# Nanobody substitutions against a putative N-acetylmannosaminyltransferase

The target is a putative N-acetylmannosaminyltransferase from Betaproteobacteria.

Target sequence: MKPDMSGHQASRAEDATLHLFGLPLRNTTLALAAGELLRAAARRQRRNVYFVNAHCVNVAASDAGYDGILRAADLLYADGIGMRIAARVAGEALRDNVNGTDLFPLLCAGAAQAGLELAFIGGRPGVAQACARNMIAAHPGLKVVYVQDGYFPAAQAGAVLEALAQSQARLIFVAMGVPRQEQFIRRHDDALGDTVRLGVGALFDFYSGTMPRAPSMLRRLGMEWLFRLLVEPRRLFRRYVLGNPRFLARVMWRRLLSRATLTHAPLSG

Starting nanobody, numbered sequentially rather than by an antibody scheme: QLQLVESGGGLVQAGGSMRLSCAASRNIDFYVMGWHRQAPGKQRELVAKIFEEVERYADSVKGRFTISRDNTKNTVYLQMNSLKVEDTAVYYCAAFGFSTVARYWGQGTQVTVSS

This is the structural model for those sequences.
Amino acid sequence: MKPDMSGHQASRAEDATLHLFGLPLRNTTLALAAGELLRAAARRQRRNVYFVNAHCVNVAASDAGYDGILRAADLLYADGIGMRIAARVAGEALRDNVNGTDLFPLLCAGAAQAGLELAFIGGRPGVAQACARNMIAAHPGLKVVYVQDGYFPAAQAGAVLEALAQSQARLIFVAMGVPRQEQFIRRHDDALGDTVRLGVGALFDFYSGTMPRAPSMLRRLGMEWLFRLLVEPRRLFRRYVLGNPRFLARVMWRRLLSRATLTHAPLSG
Amino acid sequence: QLQLVESGGGLVQAGGSMRLSCAASRNIDFYVMGWHRQAPGKQRELVAKIFEEVERYADSVKGRFTISRDNTKNTVYLQMNSLKVEDTAVYYCAAFGFSTVARYWGQGTQVTVSS
């Protein structure tokens, strides 16, 4: 939020931290998050950036390695209605839903304006390229300097990383799904250099034209998960139908023990 | 609202140098700051822009003009060297936010390059 909207207080980073599940989440708006990430990219500051939703929490609760990756991140944003509910149960309020899908066009617009180079890695063959084409058309001046699908063999990762380094991208979007995208970023942290890397799930599908988004009304009501389940019921059943009640039970159980358990106790032992 | 005030324009001989300044009324950390110009009978065009340490220039001025910023003074500068008659224009300071509607313009300052 720009100064006429929250002046000096909006720029103080410690006021933007909200703890849930032992994770330090940035409590901010889409606009302020985009500005922070673009500034980090322009300064060539290394940042591992993840969007934590109910699914991430469920995975981290049973995967200590993934929990450790989230806890080591440079920036964590709260994503989705589940995290908003958890914050309310903890007596806090999230300022905004800072999800990667809504953040992406702001980052593309800002990168085009500032002259910052992007790279896209992930998705099925062709999807990231279609996404790049669409975003370049929508944002005159945008430079997408490297595009790679997520279906390359592990033995080729070295070649992919070398090509990425030569591209001089400043923001790298990794769309391989949870937990693979965060594991990829962590595993190759040094080879990725002084860049901003974002784990973005199925982001490229939404902007390539191959995946419909929920109507804006449903998104505002926090119902995008239901819309996606109806579009892809077989793929998303375990995540949403089984995972959402498990997540909510975890929130309520931790809160019954104490507020501090909900906010500061780690997800894994 | 962000206000931008340009200064430093005037008359200069071809081959000479001039420095334009743009003072902003508020913090500019989250803006792409830039200089645009409009010559008589032509459309306004980008000259140079700056965001943090990243600078970009129009081809017609590359190597001759330098944009810089001083965030402590909320001020952006355009150093113009090796000026040509074709550089004669009204120069405008601009601030572009990352929202698609947040654009602010100064009143403009005349730069006239005589032969």
């Amino acid at each position: 939020m720009k100064p006429d909207m929250s002046g000096h207080q909006a720029s103080r980073a410690e006021d933007a931290t909200l703890h849930l599940f032992g994770l330090p989440l940035r409590n901010t708006t889409l606009a302020l998050a985009a500005g922070e990430l673009l500034r980090a990219a322009a300064r060539r500051q290394r940042r591992n950036v993840y969007f934590v939703n109910a699914h991430c929490v469920n995975v981290a609760a049973s995967d200590a390695g993934y929990d450790g990756i989230l806890r080591a991140a440079d920036l964590l944003y709260a994503d989705g209605i589940g995290m908003r509910i958890a914050a309310r149960v903890a007596g806090e309020a999230l300022r905004d839903n800072v999800n990667g899908t809504d953040l992406f066009p702001l980052l593309c617009a800002g990168a085009a304006q500032a002259g910052l180079e992007l790279a896209f890695i992930g998705g099925r063959p062709g999807v990231a390229q279609a996404c790049a084409r669409n975003m370049i058309a929508a944002h005159p001046g945008l430079k997408v300097v490297y595009v790679q699908d997520g279906y390359f063999p592990a033995a080729q990762a070295g070649a992919v990383l070398e090509a990425l380094a030569q591209s001089q991208a400043r923001l790298i979007f990794v769309a391989m799904g949870v937990p693979r995208q965060e594991q990829f970023i962590r595993r190759h942290d040094d080879a990725l250099g002084d860049t901003v890397r974002l784990g973005v799930g199925a982001l490229f599908d939404f902007y390539s034209g191959t995946m419909p988004r929920a109507p804006s009304m449903l998104r505002r009501l926090g119902m995008e998960w239901l819309f996606r389940l109806l579009v892809e019921p077989r793929r998303l059943f375990r995540r949403y139908v089984l995972g959402n009640p498990r997540f909510l039970a975890r929130v309520m159980w931790r809160r019954l023990l104490s507020r501090a358990t909900l906010t500061h106790a780690p997800l894994s032992g | 609202q962000l206000q931008l005030v340009e200064s430093g324009g005037g008359l200069v001989q071809a081959g000479g140098s001039m420095r334009l300044s743009c003072a902003a009324s508020r913090n500019i950390d989250f803006y792409v700051m830039g200089w645009h110009r409009q010559a008589p009978g032509k459309q306004r065009e980008l000259v140079a822009k700056i965001f943090e340490e990243v600078e970009r220039y129009a081809d017609s001025v590359k190597g001759r003009f330098t944009i810089s910023r001083d965030n402590t003074k909320n001020t952006v500068y355009l150093q113009m060297n090796s000026l040509k008659v074709e550089d004669t224009a009204v120069y405008y300071c601009a601030a572009f936010g990352f929202s698609t509607v947040a654009r602010y313009w100064g009143q403009g300052t005349q730069v006239t390059v005589s032969s």

All structures and binding outcomes here are computed predictions, untested by experiment.

## The CDR loops and the target helices

Q: Can I order F51W with F98E without worrying about losing binding?

A: No, predicted binding drops sharply. In the starting binder, Phe51 lies against target Leu38, Arg39, Ala42 and Ala114, and Phe98 against target Gly35, Leu38 and Gly110. The variant cannot be placed reliably, perhaps because extra bulk or a buried charge suits this largely nonpolar patch poorly. The start remains the parent sequence, the best design so far.

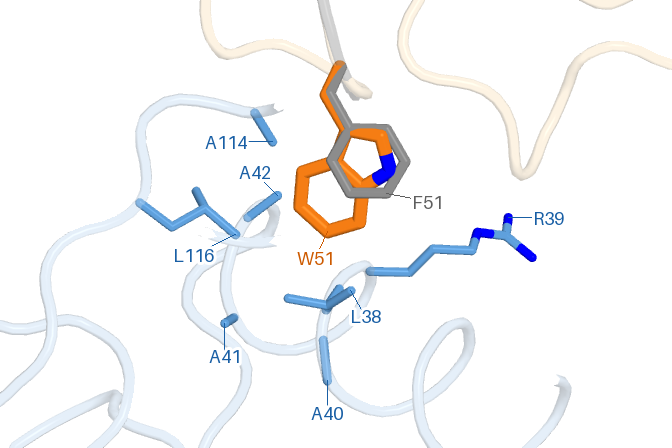
F51W laid onto the earlier pose near target Leu38, Arg39, Ala42 and Ala114, with the old side chain gray, the new one orange and target residues blue. Only one of the repeated predictions is pictured each time, with dashes for its possible hydrogen bonds; the description keeps to bonds found in a majority of the models.

Q: Is the F30N, V101L variant likely to gain or lose affinity?

A: It is predicted to gain a great deal. Binder Asn30 trades packing against target Gly35 and Arg39 for a hydrogen bond to Arg39. The longer Leu101 reaches target Leu106, where valine had no lasting contact, and binder Lys49 and Arg103 add contacts with target Gln113. The leucine pairing plausibly helps, though this step isolates neither substitution. Both enter the parent sequence.

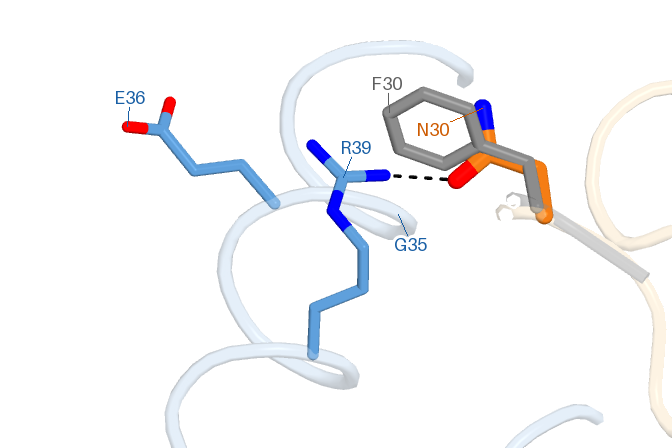
F30N beside target Gly35, Glu36 and Arg39.

Q: Could you tell me whether K49E with F51P should keep, gain or lose binding?

A: A large loss is expected. Binder Lys49 hydrogen-bonds to the target backbone at Ala112 and Gln113, a donor role glutamate cannot fill. Proline removes the Phe51 ring and may distort CDR2. No dependable binding mode emerges, and neither substitution is kept.

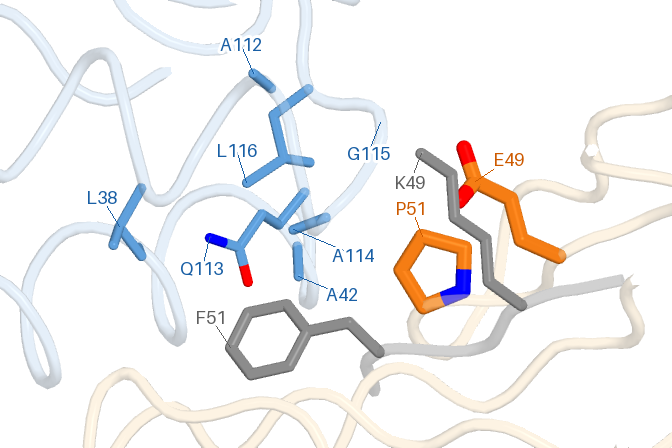
F51P and K49E near target Leu38, Ala42, Ala112 and Gln113.

## Around target Arg39 and Gln113

Q: Can I order N30D with R103Y without risking binding?

A: Yes, predicted binding holds about steady. Binder Asp30 turns the hydrogen bond with target Arg39 into a salt bridge, while Tyr103 preserves the hydrogen bond to target Gln113 and adds packing. These sensible pairings bring no clear advantage, so the parent sequence stays.

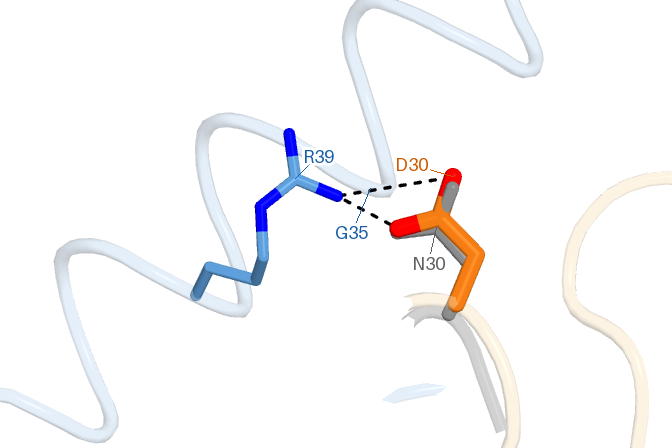
N30D beside target Gly35 and Arg39.

Q: Is V32T with R103L likely to raise or lower affinity?

A: Predicted affinity falls. Binder Val32 touches target Gln113 and Ala114, but the more polar threonine retains only Gln113. Leu103 cannot make arginine's hydrogen bond to that glutamine, and binder Glu52 stops packing against target Arg43. Either substitution could be responsible, and both are dropped.

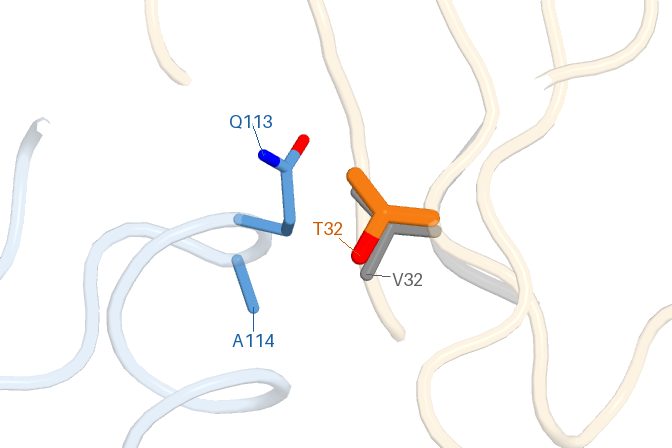
V32T beside target Gln113 and Ala114.

Q: Would you expect F96L with F98W to keep, gain or lose binding?

A: It is expected to lose binding. Binder Leu96 holds target Gln113 but gives up Ala109, while Trp98 exchanges target Gly110 for Ala34. Binder Leu101 and Arg103 also lose their contacts, suggesting that the altered side-chain sizes shift CDR3. The parent sequence is unchanged.

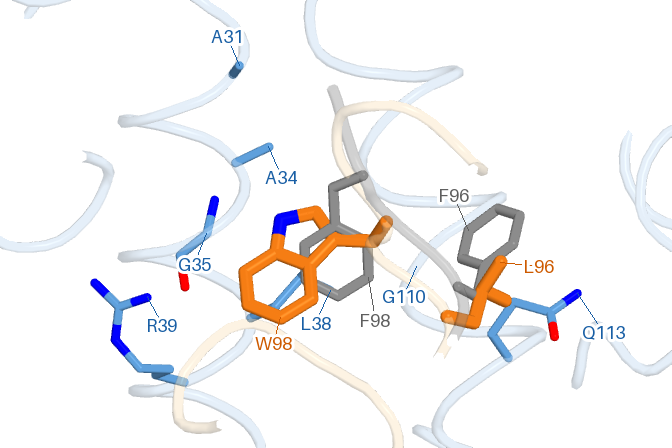
F98W and F96L near target Ala34, Leu38, Gly110 and Gln113.

## CDR2 and the base of CDR3

Q: Is F51A with R56K safe to order if I want to preserve binding?

A: No, modelled binding falls steeply. Binder Ala51 only grazes target Ala42 and Ala114, probably leaving a gap where the ring sat, and neighbouring Glu52 and Val54 lose packing. Binder Lys56 keeps the salt bridge to target Glu117 but lacks the hydrogen bond to the Gly115 backbone. New contacts from binder Glu53 and Phe96 do not compensate, and the pair is discarded.

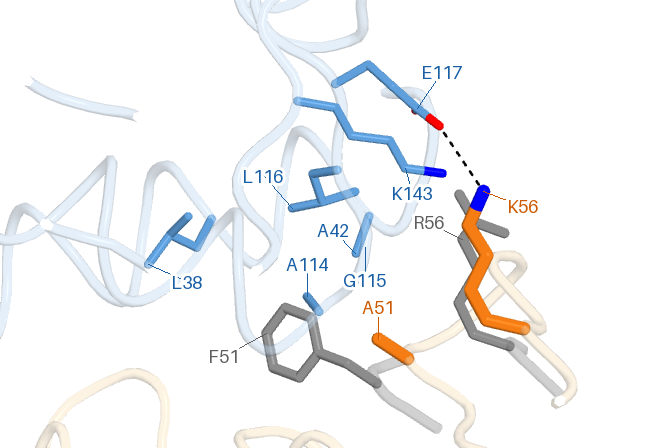
R56K and F51A near target Ala42, Ala114, Gly115 and Glu117.

Q: Does the E53G, V54T variant stand to gain or lose affinity?

A: It is predicted to lose affinity. Binder Val54 rests against target Ala42 and Leu116, whereas Glu53 only brushes the surface. Neither replacement makes a stable contact. Threonine's hydroxyl may suit that nonpolar spot poorly, and glycine may loosen the turn. The parent sequence stands.

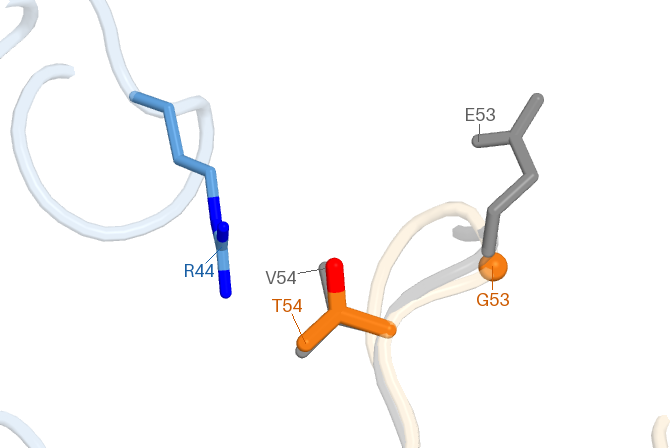
V54T and E53G near target Arg44, with the old binder laid onto the new pose.

Q: May I ask whether F51D with F96Y should keep, gain or lose binding?

A: A severe loss is predicted. The variant has no trustworthy placement, so its contacts are unknown. Binder Asp51 would bring a charge beside target Leu38, Ala42 and Leu116, which seems more disruptive than adding a hydroxyl to binder Phe96. Neither substitution is retained.

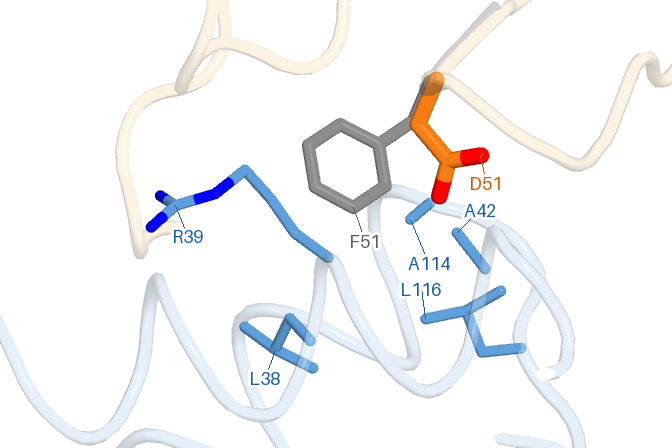
F51D laid onto the earlier pose near target Leu38, Ala42, Ala114 and Leu116.

Q: Can I order R56W with F96T and count on keeping binding?

A: No, computed binding is far weaker. Binder Trp56 forfeits arginine's salt bridge to target Glu117 and its contacts with Gly115. The small Thr96 keeps target Gln113 but misses Ala109, and binder Lys49 and Val54 also lose contacts. This whole edge appears to loosen, and the parent sequence stays.

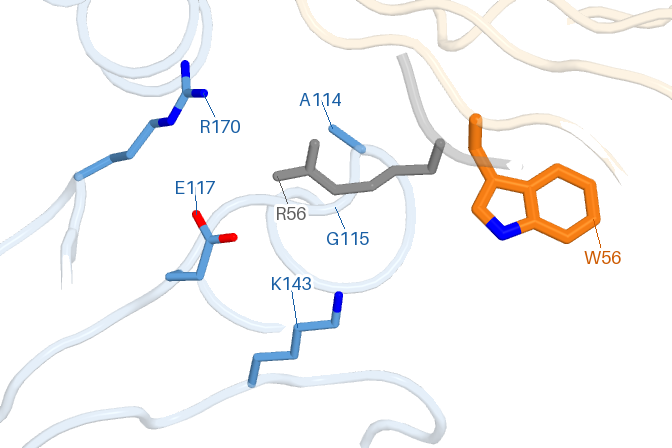
R56W near target Gly115, Glu117, Lys143 and Arg170.

Q: Is F96Y with G97D likely to gain or lose affinity?

A: Likely neither, as predicted affinity holds. Binder Tyr96 still lies against target Gln113, though no longer Ala109, and position 97 has no regular partner before or after. This tolerance points to F51D as the main problem in the earlier step containing F96Y. The pair is not carried forward.

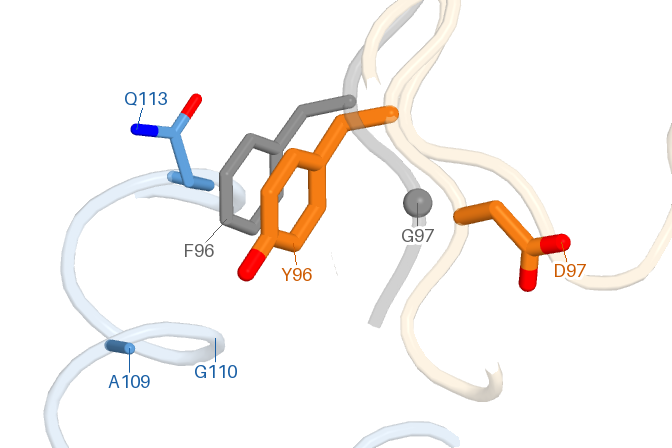
F96Y and G97D near target Ala109, Gly110 and Gln113.

## Along the target helix from Ala31 to Arg43

Q: Could you say whether N30F with S99L should keep, gain or lose binding?

A: It is expected to gain binding. The binder's restored Phe30 gives up a hydrogen bond to cover target Gly35, Glu36 and Arg39. Leu99 settles against target Ala31 and Leu32, where serine only skimmed Ala31, and binder Asp29 regains its packing and salt bridge with target Arg39. Broader nonpolar burial may explain the gain. Both substitutions join the parent sequence.

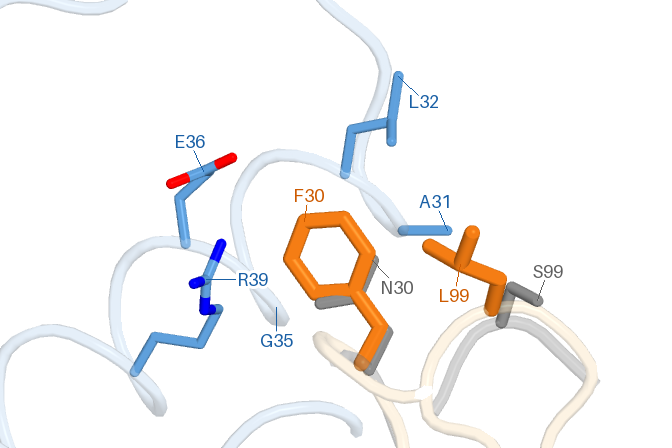
N30F and S99L beside target Ala31, Leu32, Gly35, Glu36 and Arg39.

Q: Can I order F98V with A102E without fear of losing binding?

A: Yes, predicted binding improves. Binder Val98 retains target Leu38 but loses Gly35 and Gly110, and Glu102, like alanine before it, has no persistent contact. Binder Leu101 gains target Ala109, while binder Asp29 and Leu99 shed some packing. The contacts do not readily explain the improvement. Both substitutions enter the parent sequence.

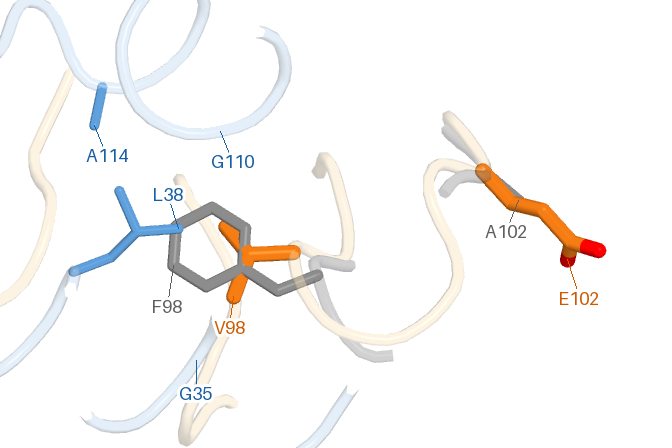
F98V and A102E, shown with target Gly35, Leu38, Gly110 and Ala114.

Q: Is the D29Q, F51R variant more likely to gain or lose affinity?

A: It is predicted to lose heavily. Neutral Gln29 cannot form the binder's salt bridge to target Arg39, and Arg51 would put a positive charge on the nonpolar patch beside that same arginine. These are inferences, since no convincing complex is obtained. Neither substitution is kept.

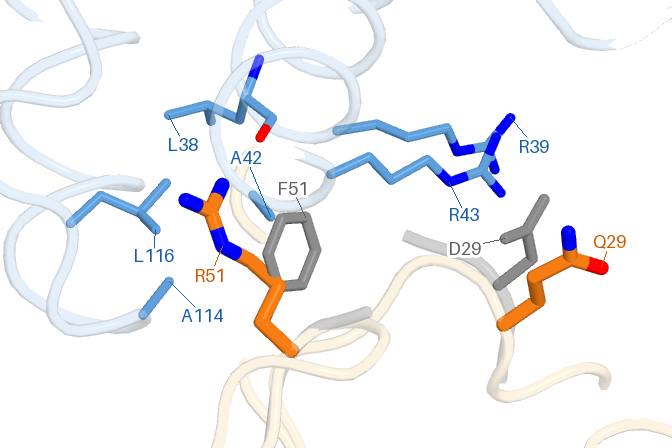
F51R and D29Q laid onto the earlier pose near target Leu38, Arg39, Ala42 and Arg43.

Q: I would like to know whether D29Y with E52S should keep, gain or lose binding.

A: A large loss is expected. Binder Tyr29 packs against and hydrogen-bonds to target Arg39, but the salt bridge is gone. Ser52 scarcely reaches target Arg39 and Arg43, both of which glutamate bridged. Although binder Glu53 picks up a salt bridge to Arg43, removing two acids beside this basic patch is probably costly. The parent sequence stays.

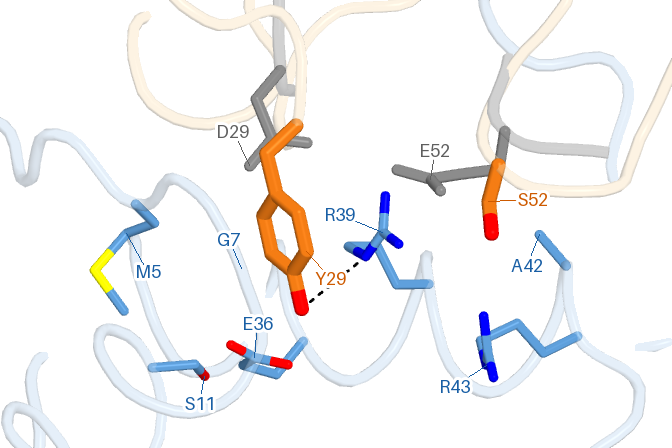
D29Y and E52S near target Glu36, Arg39, Ala42 and Arg43.

Q: Can I order F30W with R103Q without sacrificing binding?

A: Yes, modelled binding is about the same. Binder Trp30 covers target Gly35, Glu36 and Arg39 as phenylalanine does. Gln103 loses the hydrogen bond to target Gln113, while binder Asp29 adds a backbone hydrogen bond to target Arg39. Both substituted positions seem tolerant, and the parent sequence is retained.

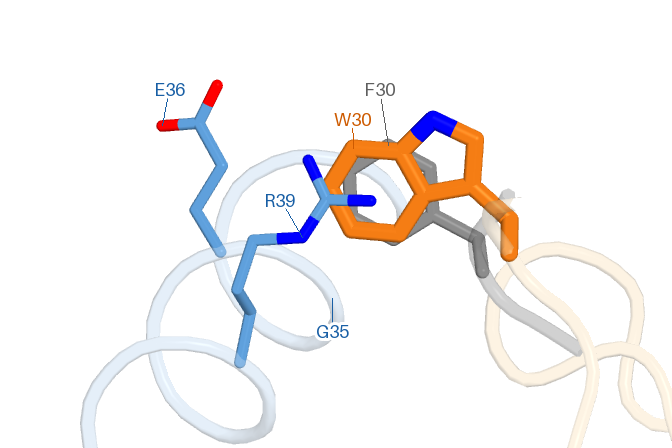
F30W beside target Gly35, Glu36 and Arg39.

## The whole interface

The best design in the series carries F98V, S99L, V101L and A102E, and is predicted to bind far better than the start, with a confidently modelled interface.

Its sequence: QLQLVESGGGLVQAGGSMRLSCAASRNIDFYVMGWHRQAPGKQRELVAKIFEEVERYADSVKGRFTISRDNTKNTVYLQMNSLKVEDTAVYYCAAFGVLTLERYWGQGTQVTVSS

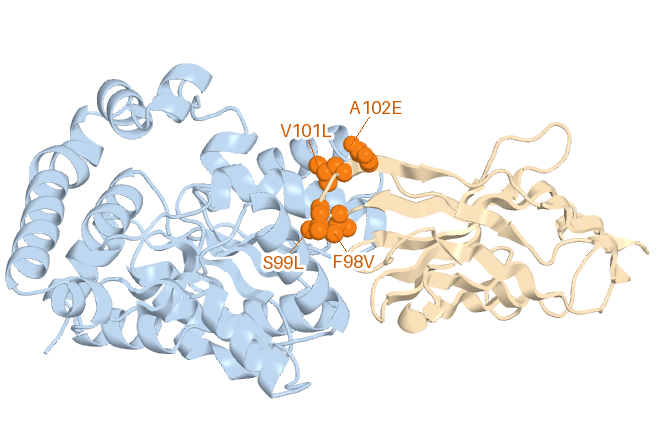
The final complex, with the target pale blue, the binder pale orange and side chains that differ from the start as orange spheres.

The predictions favor a nonpolar centre, with binder Phe51 against target Leu38, Ala42 and Ala114, flanked by binder Val32 and Val54. Every variant replacing Phe51 fares far worse, although each also carries a second substitution. In CDR3, they favor an aromatic ring at 96 against target Gln113, and aliphatic side chains at 98, 99 and 101 facing target Leu38, Leu32 and Ala109, respectively.

Around that centre, they favor complementary polar groups: binder Asp29 and Glu52 at the target's Arg39 and Arg43 patch, binder Lys49 at the target's Gln113 backbone, and binder Arg56 at target Gly115 and Glu117. Binder positions 30 and 103 accept several chemistries.

On the evidence of these paired substitutions, the changes to avoid in the binder are charge, proline or a different size at 51, charge or extra bulk at 98, smaller side chains at 96, polar replacements for Val32 and Val54, and removal of the charged residues at 29, 49, 52 and 56.